Editing an antibody Fv against Haemophilus influenzae HI_0804

The target was the uncharacterized protein HI_0804 from Haemophilus influenzae.

Target sequence: MFTLPYYLPQNLNKCIISESKTLEKNSLIYAQGEKPKEFYFLKQGLVGLYHSLENGKETLTRLYHANEYFGFRTIFSETSYHCSAKVLMEADIVRIFPGNHANFIANNPDFSCYLMKQLSNELLMQNTE

Starting Fv, numbered sequentially along each of VH and VL: VH: QVQLVQSGAEVKKPGASVKVSCKASGYTDTDPILHWVRQAPGQGLEWMGYIFVKDNDAKYNEKFKGKATMTSDTSASTAYMELSSLRSDDTAVYYCARPDGDDPLPLAYWGQGTTVTVSS VL: DIVMTQSPSTLSASVGDRVTITCKASQSIFKDVAWYQQKPGKAPKLLISDASNLESGVPSRFSGSGSGTEFTLTISSLQPDDFATYFCQQTLKQPLTFGQGTKLEIK

Predicted complex (target, then binder):
Amino acid sequence: MFTLPYYLPQNLNKCIISESKTLEKNSLIYAQGEKPKEFYFLKQGLVGLYHSLENGKETLTRLYHANEYFGFRTIFSETSYHCSAKVLMEADIVRIFPGNHANFIANNPDFSCYLMKQLSNELLMQNTE
Amino acid sequence: QVQLVQSGAEVKKPGASVKVSCKASGYTDTDPILHWVRQAPGQGLEWMGYIFVKDNDAKYNEKFKGKATMTSDTSASTAYMELSSLRSDDTAVYYCARPDGDDPLPLAYWGQGTTVTVSS
Amino acid sequence: DIVMTQSPSTLSASVGDRVTITCKASQSIFKDVAWYQQKPGKAPKLLISDASNLESGVPSRFSGSGSGTEFTLTISSLQPDDFATYFCQQTLKQPLTFGQGTKLEIK
């Protein structure tokens, strides 16, 4: 049994999307503290989110698998990235440039609801030991 | 301010190729996105695709896959579009254009156009 | 693909006239329409974004309206500089299609 993507980047409205790019293991996709301009779709591979501590140690906080979106919290919060995103297994990644976030949400209401459900599930998983 | 300056007119024979350039200046963006639009003589406008100039990463209107190749030179803030295997119906004016501000559309800044004429 | 159909194809009018050009989308595109003006031998010039937002430096006699599938560009009092071809473009979904154009001619 295979799982199809719930939403594909080519079906999103009012945005610019890249072609898929292959990134090798240990590539940095974005750094903690950077101002976000885009978000991402993982076509294949594995991406990890890491939070950097003051002592230089990094804590893995979340994994993203194929057919998941990541880096999208900025659509709803307008804040800097709270974690760094790194490639854990060679990954095919699509960049999505939404432009103005209110306009993007207004043109993608069902997708925005989908992302809010994913955010809710992420919060539940963070509370699970 | 933002300016897009394109290369000069070209006359080519069928089967040849042509490479049109578009040099951007006045940008404050670190990763500009340029669109290409064509206009055949006496015809309307037709969107061909866009390129992320910094990443040399292009996305094509399906109609132009295999005909057009978009590239960029990140050090010069210059984008290129190459048309291959030219036919007479590739005769057109080719424009580069880009959005303003945070939105990816609409196309606020346009190059002056490059006329490509394909004749035997 | 989203088809944009402009009407009329050609419009004859006199200086001082009020003119209206329409653009119909083959599906709902919310307010995601831009309007461009093109004079012979020149690049298109953006007039209006998001159906009704007038671009900086565009005379206030230009206005746009509509949502969903029907959109209009209006020139309230036509000036000699306004004789040109006008294009709508849907800005919702790739491929980013244009209308076929409306040529505005002097009567």

All structures and outcomes described here were predicted by computation, and none was measured in an experiment.

1. VH D103Q + VL D50R+L92H+Q94T made the modelled interface deteriorate sharply, so the starting design remained the incumbent. Originally, VL D50 formed a salt bridge with target K14, VL L92 lay against target N13 and N107, and VH D103 hydrogen-bonded to the backbone of target N100. The variant could not be placed reliably, leaving its contacts unknown. An arginine facing a lysine may have been repelled, but that edit was not tested alone.

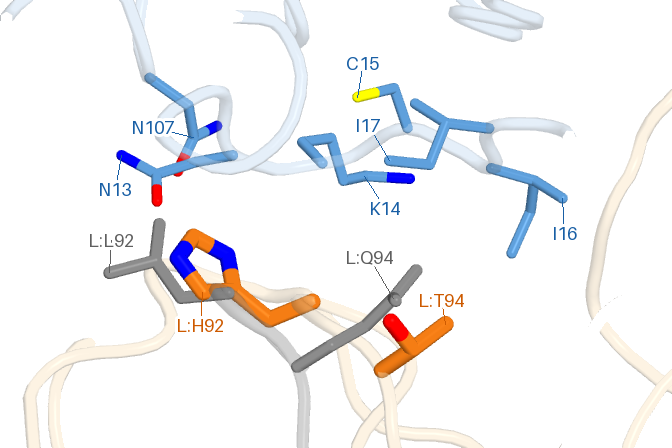
VL L92H+Q94T near target N13, K14, I16 and N107, with old side chains in gray, new ones in orange and target residues in blue. Here and below, any dashes link polar atoms that lie close in one sampled model; the text goes by what most predictions agree on, which may be fewer bonds.

2. With VH G101E + VL Q94M, the modelled interface improved, and both edits were carried forward. The VH glycine had made no lasting contact, whereas the glutamate formed a salt bridge with target K37. VL 94 only grazed the target before and after. Elsewhere, VH Y50 and VL T91 gained hydrogen bonds to target S18 and K14, respectively. The new charge pair was a plausible contributor, though the edits were not separated.

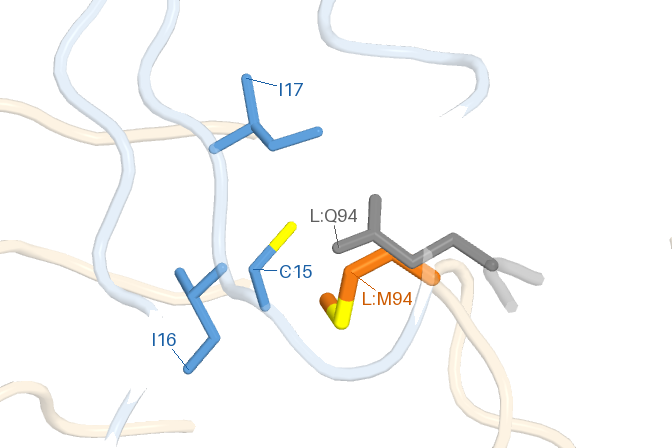
VL Q94M beside target C15, I16 and I17.

3. VH H35N+A58N + VL D32H left the modelled interface about level, and the incumbent stayed. The VL histidine still rested against target K14, giving up the salt bridge but hydrogen-bonding to target N107. VH 35 lost a faint contact with target I16, and VH 58 still skimmed target E19. These exchanges may have balanced out.

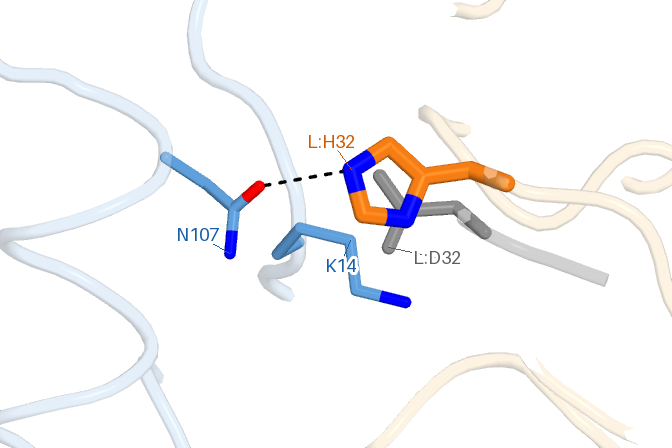
VL D32H with target K14 and N107.

4. After VH P99A+P104L, the modelled interface deteriorated. VH 99 stayed clear of the target. VH P104 had nestled against target C15, I16, F97 and P98, and the leucine exchanged F97 for G99. VH I33 also lost target F97, so poorer coverage of that aromatic ring may have mattered, as may removing two loop-stiffening prolines from CDR-H3.

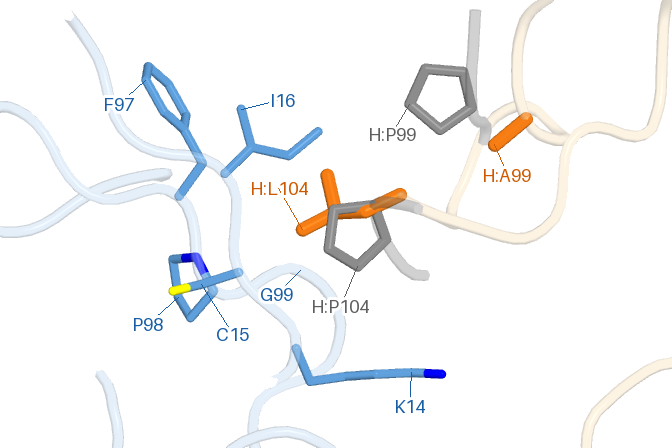
VH P99A+P104L near target C15, I16, F97, P98 and G99.

5. VH H35I+P104N caused the modelled interface to deteriorate. The asparagine kept contact with target I16 and hydrogen-bonded to the backbone of target K14, F97 and P98, while VH 35 lost its light touch on I16. Polar groups must shed water to make such bonds, so these may not have repaid the loss of the proline's nonpolar contacts. The isoleucine could also have been responsible.

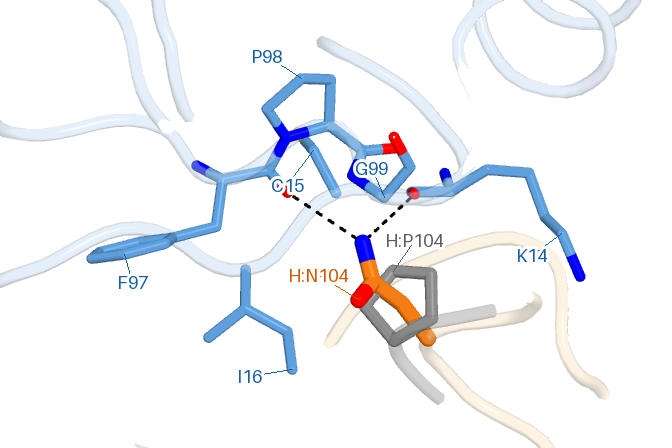
VH P104N among target K14, I16, F97 and P98.

6. VH D31Q+P104V made no appreciable difference to the modelled interface and was not kept. VH D31 had paired with target R95 while sitting near the similarly charged target E38; glutamine removed both the attraction and the repulsion and leaned on target F97. The valine covered target I16, F97, P98 and G99, suggesting that another nonpolar side chain could stand in for proline.

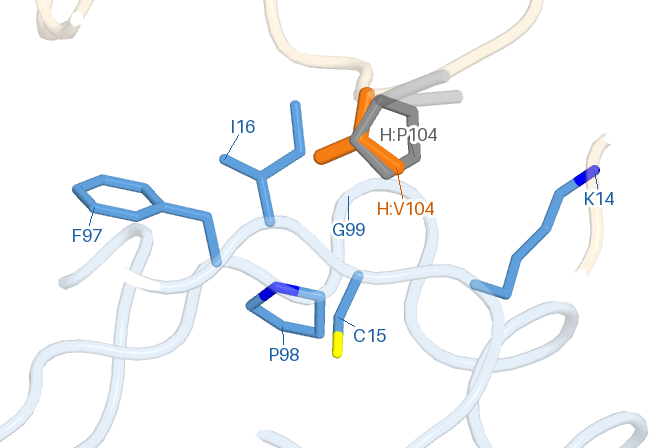
VH P104V beside target I16, F97, P98 and G99.

7. With VH P32L + VL D32N+V33L, the modelled interface deteriorated slightly. The asparagine replaced the salt bridge to target K14 with a hydrogen bond, and neither leucine engaged the target. The unedited VH P104 also slipped away from target F97 and P98. Either change in contacts might account for the small loss.

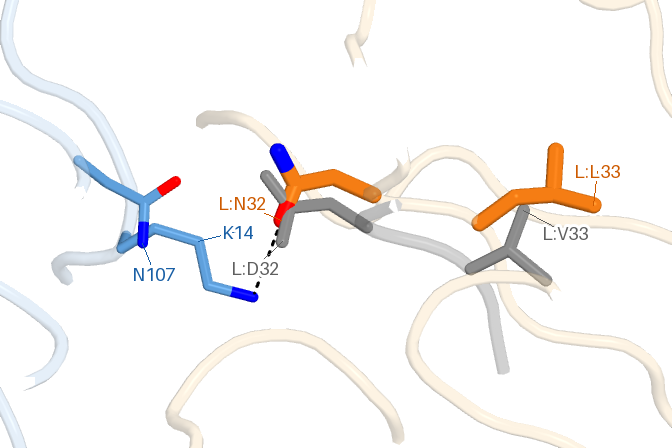
VL D32N+V33L near target K14 and N107.

8. Under VH T30D + VL D32N, the modelled interface held steady, and the incumbent remained. VH 30 lost its backbone hydrogen bond to target K37. This time VL N32 lay along target K14 and hydrogen-bonded to both it and target N107, suggesting that a well-placed neutral amide could substitute for the charge pair.

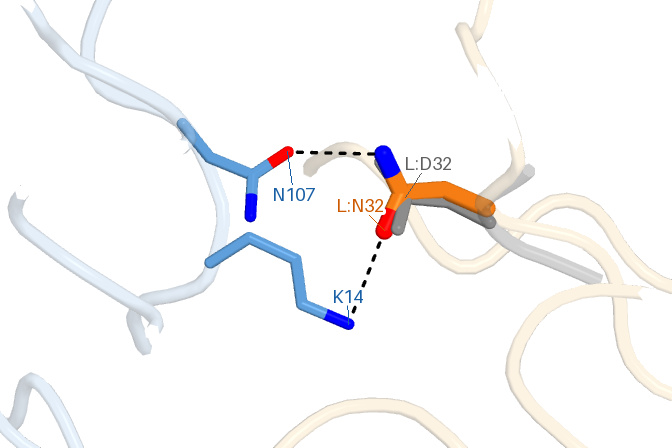
VL D32N with target K14 and N107.

9. VH F52L+N56G+P104L + VL D32N improved the modelled interface and became the incumbent. VH F52 had touched target I16, S18 and R95, whereas its replacement settled against target F97. VH L104 covered target I16, F97 and G99, VL N32 again bonded to target K14 and N107, and VH 56 remained out of contact. Unlike in trial 4, VH L104 reached F97, so two leucines meeting that ring may have helped, although no edit could be credited individually.

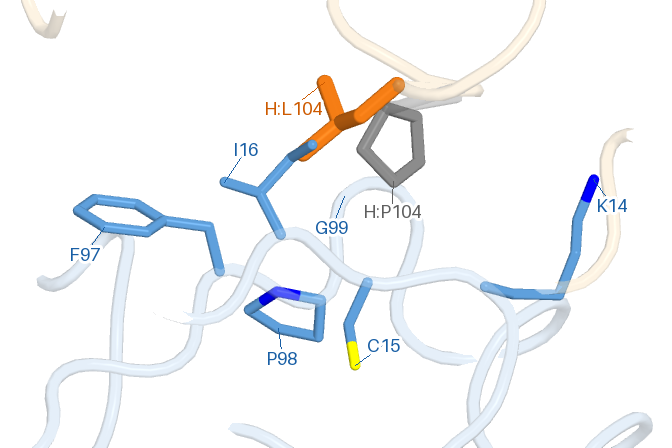
VH P104L near target I16, F97, P98 and G99.

10. With VH P32L+P106L + VL V33L, the modelled interface improved, and all three edits joined the incumbent. None of these positions held a stable contact with the target before or after, so the contacts did not explain the gain. A change in loop shape or support was one possibility. Two of the edits had been part of the slight loss in trial 7, so the accompanying changes evidently mattered.

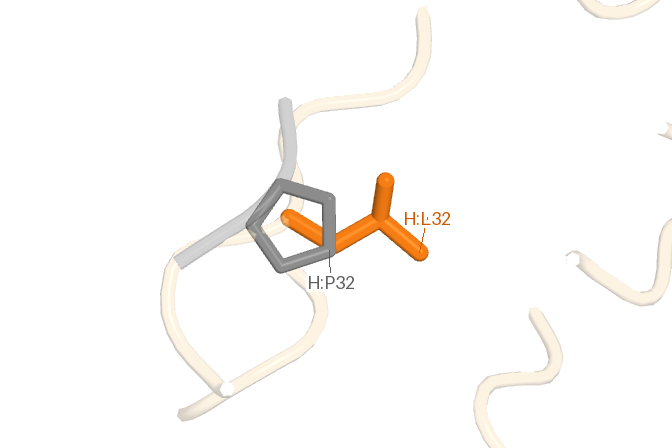
VH P32L, with no target residue near enough to be shown.

11. Following VH D31W+Y50Q+D57E+D103Q, the modelled interface deteriorated. The tryptophan spread over target K37, E38 and F97 but gave up a salt bridge to K37. VH Q50 still touched target I16 but lacked the tyrosine's hydrogen bonds to the backbone of target I17 and S18. VH Q103 made a hydrogen bond to target K14 in place of a salt bridge, while VH E57 preserved the pairing with target R95. The polar losses together probably outweighed the added surface contact.

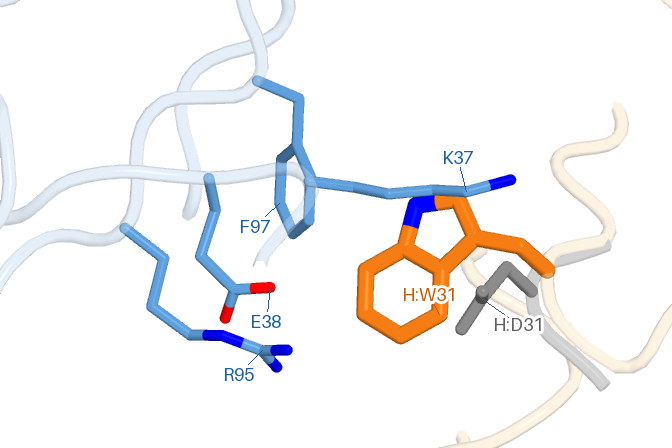
VH D31W beside target K37, E38, R95 and F97.

12. VH G56S + VL K31I+L92F+M94Q left the modelled interface essentially unchanged. The phenylalanine kept the leucine's contacts with target N13 and K14 and extended to N107. The glutamine traded methionine's contact with target I16 for a hydrogen bond to the backbone of target I17. The other two positions stayed off the target, and the incumbent was retained.

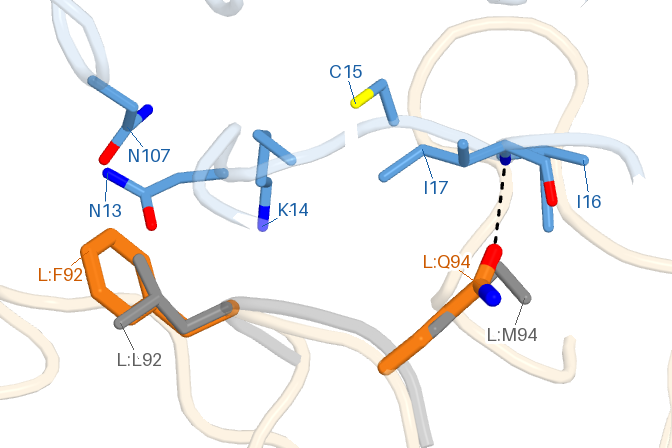
VL L92F+M94Q along target N13, K14, I16, I17 and N107.

13. With VH T30D+D31Y + VL L92F, the modelled interface neither improved nor deteriorated noticeably. The tyrosine lost the salt bridge to target K37 but lay against K37 and F97 and hydrogen-bonded to target E38, possibly an even trade. VH D30 only brushed K37. VL F92 again reached target N107 without an overall gain, and nothing was carried forward.

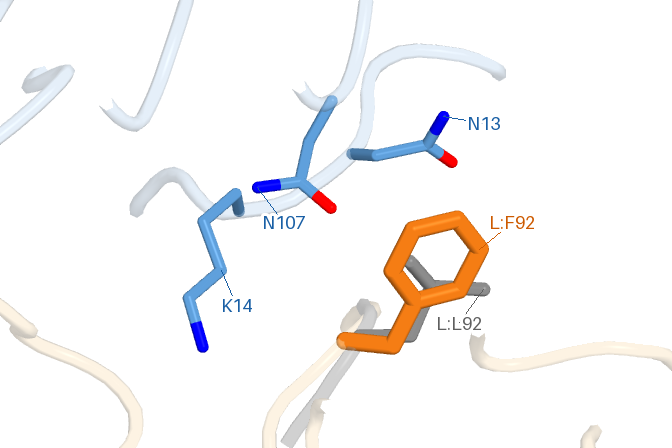
VL L92F with target N13, K14 and N107.

14. VH L52D+G56N + VL K31T+N32D gave a modelled interface on a par with the incumbent, which stayed. VH D52 left target F97 for salt bridges with target K37 and R95, but also approached the negative target E38. VL D32 restored the charge pair with target K14, and the other edits made no contact. VH D29 and D31 lost their bridges to K37, so the attraction seemed largely redistributed.

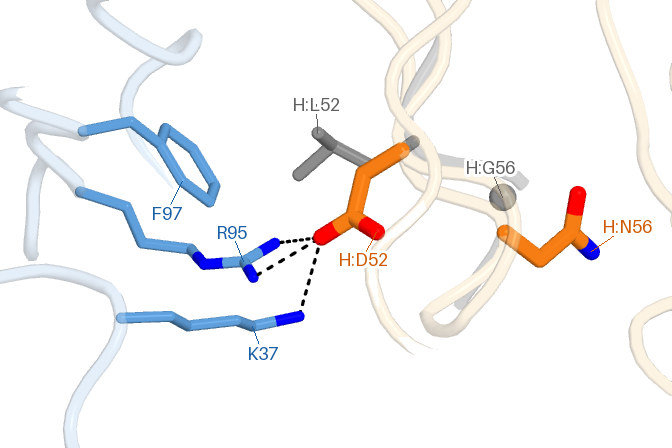
VH L52D+G56N near target K37, R95 and F97.

15. After VH L52D + VL M94Q, the modelled interface was much the same, and neither edit was kept. The aspartate exchanged contact with target F97 for a salt bridge to R95, again near E38. The glutamine touched target I16 and I17 and bonded to the I17 backbone, while VH Y50 and K59 lost their bonds to it. The new bond apparently replaced existing ones.

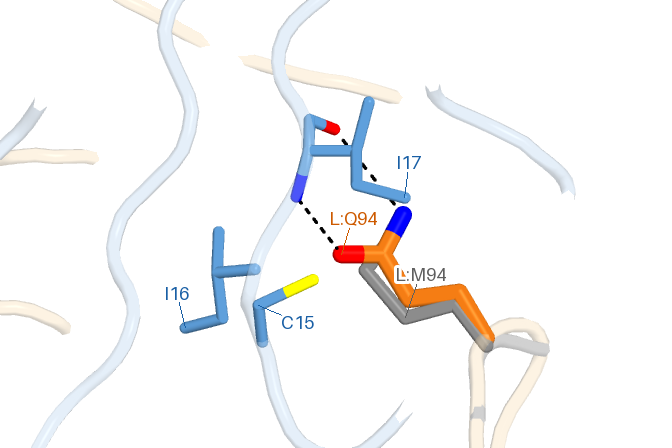
VL M94Q beside target C15, I16 and I17.

16. VH D31Y+L52D + VL M94Q produced no clear change in the modelled interface, leaving the incumbent in place. Instead of a salt bridge to target K37, the tyrosine made hydrogen bonds to the backbone of target K37 and G99 and rested on F97 and G99. VH D52 and VL Q94 again engaged target R95 and I17, respectively. Since only the tyrosine distinguished this trial from trial 15, it appeared tolerated but offered little.

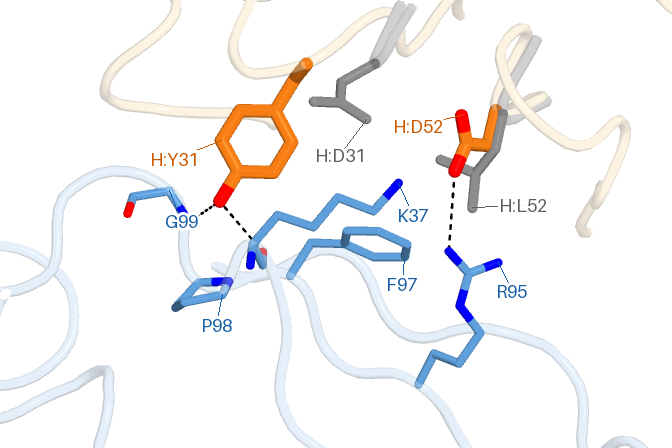
VH D31Y+L52D among target K37, R95, F97 and G99.

17. With VH L52A+K59H+L105G + VL N32Y, the modelled interface deteriorated severely. The alanine scarcely reached target F97, and the glycine lost the leucine's contact with target K14. The tyrosine stayed against target K14 and N107 but no longer hydrogen-bonded to K14. The histidine kept the bond to the target I17 backbone and added contacts nearby. Trimming two leucines and removing a polar partner of K14 were plausible causes, though none was isolated.

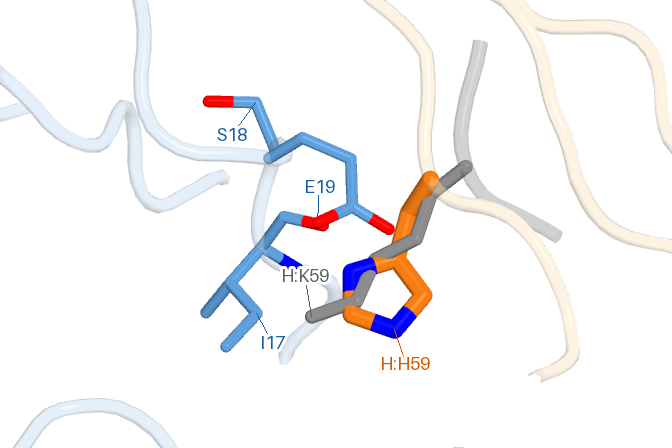
VH K59H alongside target I17, S18 and E19.

The best design overall was the incumbent from trial 10, carrying VH P32L+F52L+N56G+G101E+P104L+P106L + VL D32N+V33L+Q94M. Its interface was modelled with confidence and was greatly improved over the start.

Final sequences: VH: QVQLVQSGAEVKKPGASVKVSCKASGYTDTDLILHWVRQAPGQGLEWMGYILVKDGDAKYNEKFKGKATMTSDTSASTAYMELSSLRSDDTAVYYCARPDEDDLLLLAYWGQGTTVTVSS VL: DIVMTQSPSTLSASVGDRVTITCKASQSIFKNLAWYQQKPGKAPKLLISDASNLESGVPSRFSGSGSGTEFTLTISSLQPDDFATYFCQQTLKMPLTFGQGTKLEIK

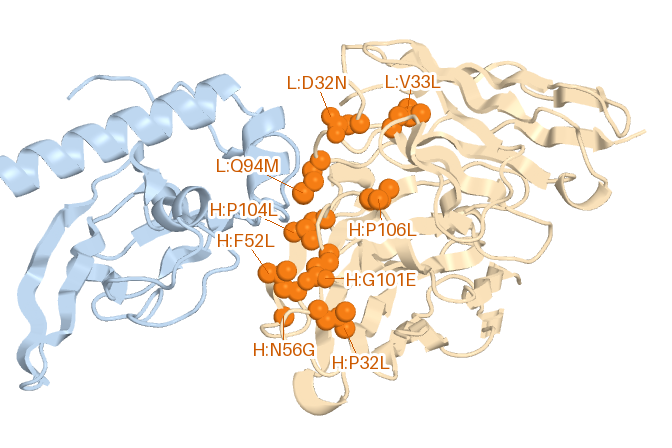
The whole final complex, with the target in pale blue, the binder in pale orange and side chains that differ from the start as orange spheres.

Against this target, the predictions favored nonpolar cover for I16 and F97. VH I33, VH Y50 and VL M94 met I16, VH L52 met F97, and VH L104 spanned both. Proline, valine or leucine could serve at VH 104, depending on the surrounding edits. Alongside, VH Y50 and K59 supplied hydrogen bonds to the target backbone around I17.

Around that patch, they favored complementary charges: VH D29 and D31 for target K37, VH D55 and D57 for target R95, and VH K65 for target E19. Target K14 was enclosed by acidic VH D103, nonpolar VH L105 and hydrogen bonds from VL N32, T91 and the L92 backbone. Aspartate also appeared acceptable at VL 32 and VH 52, as did tyrosine at VH 31, phenylalanine at VL 92 and glutamine at VL 94.

The cautions came from combined edits and so remained tentative. The predictions argued against placing positive charge beside target K14, stripping away its partners, giving up the backbone bonds made by VH Y50, or shrinking the leucines at VH 52 and 105 without supplying another contact.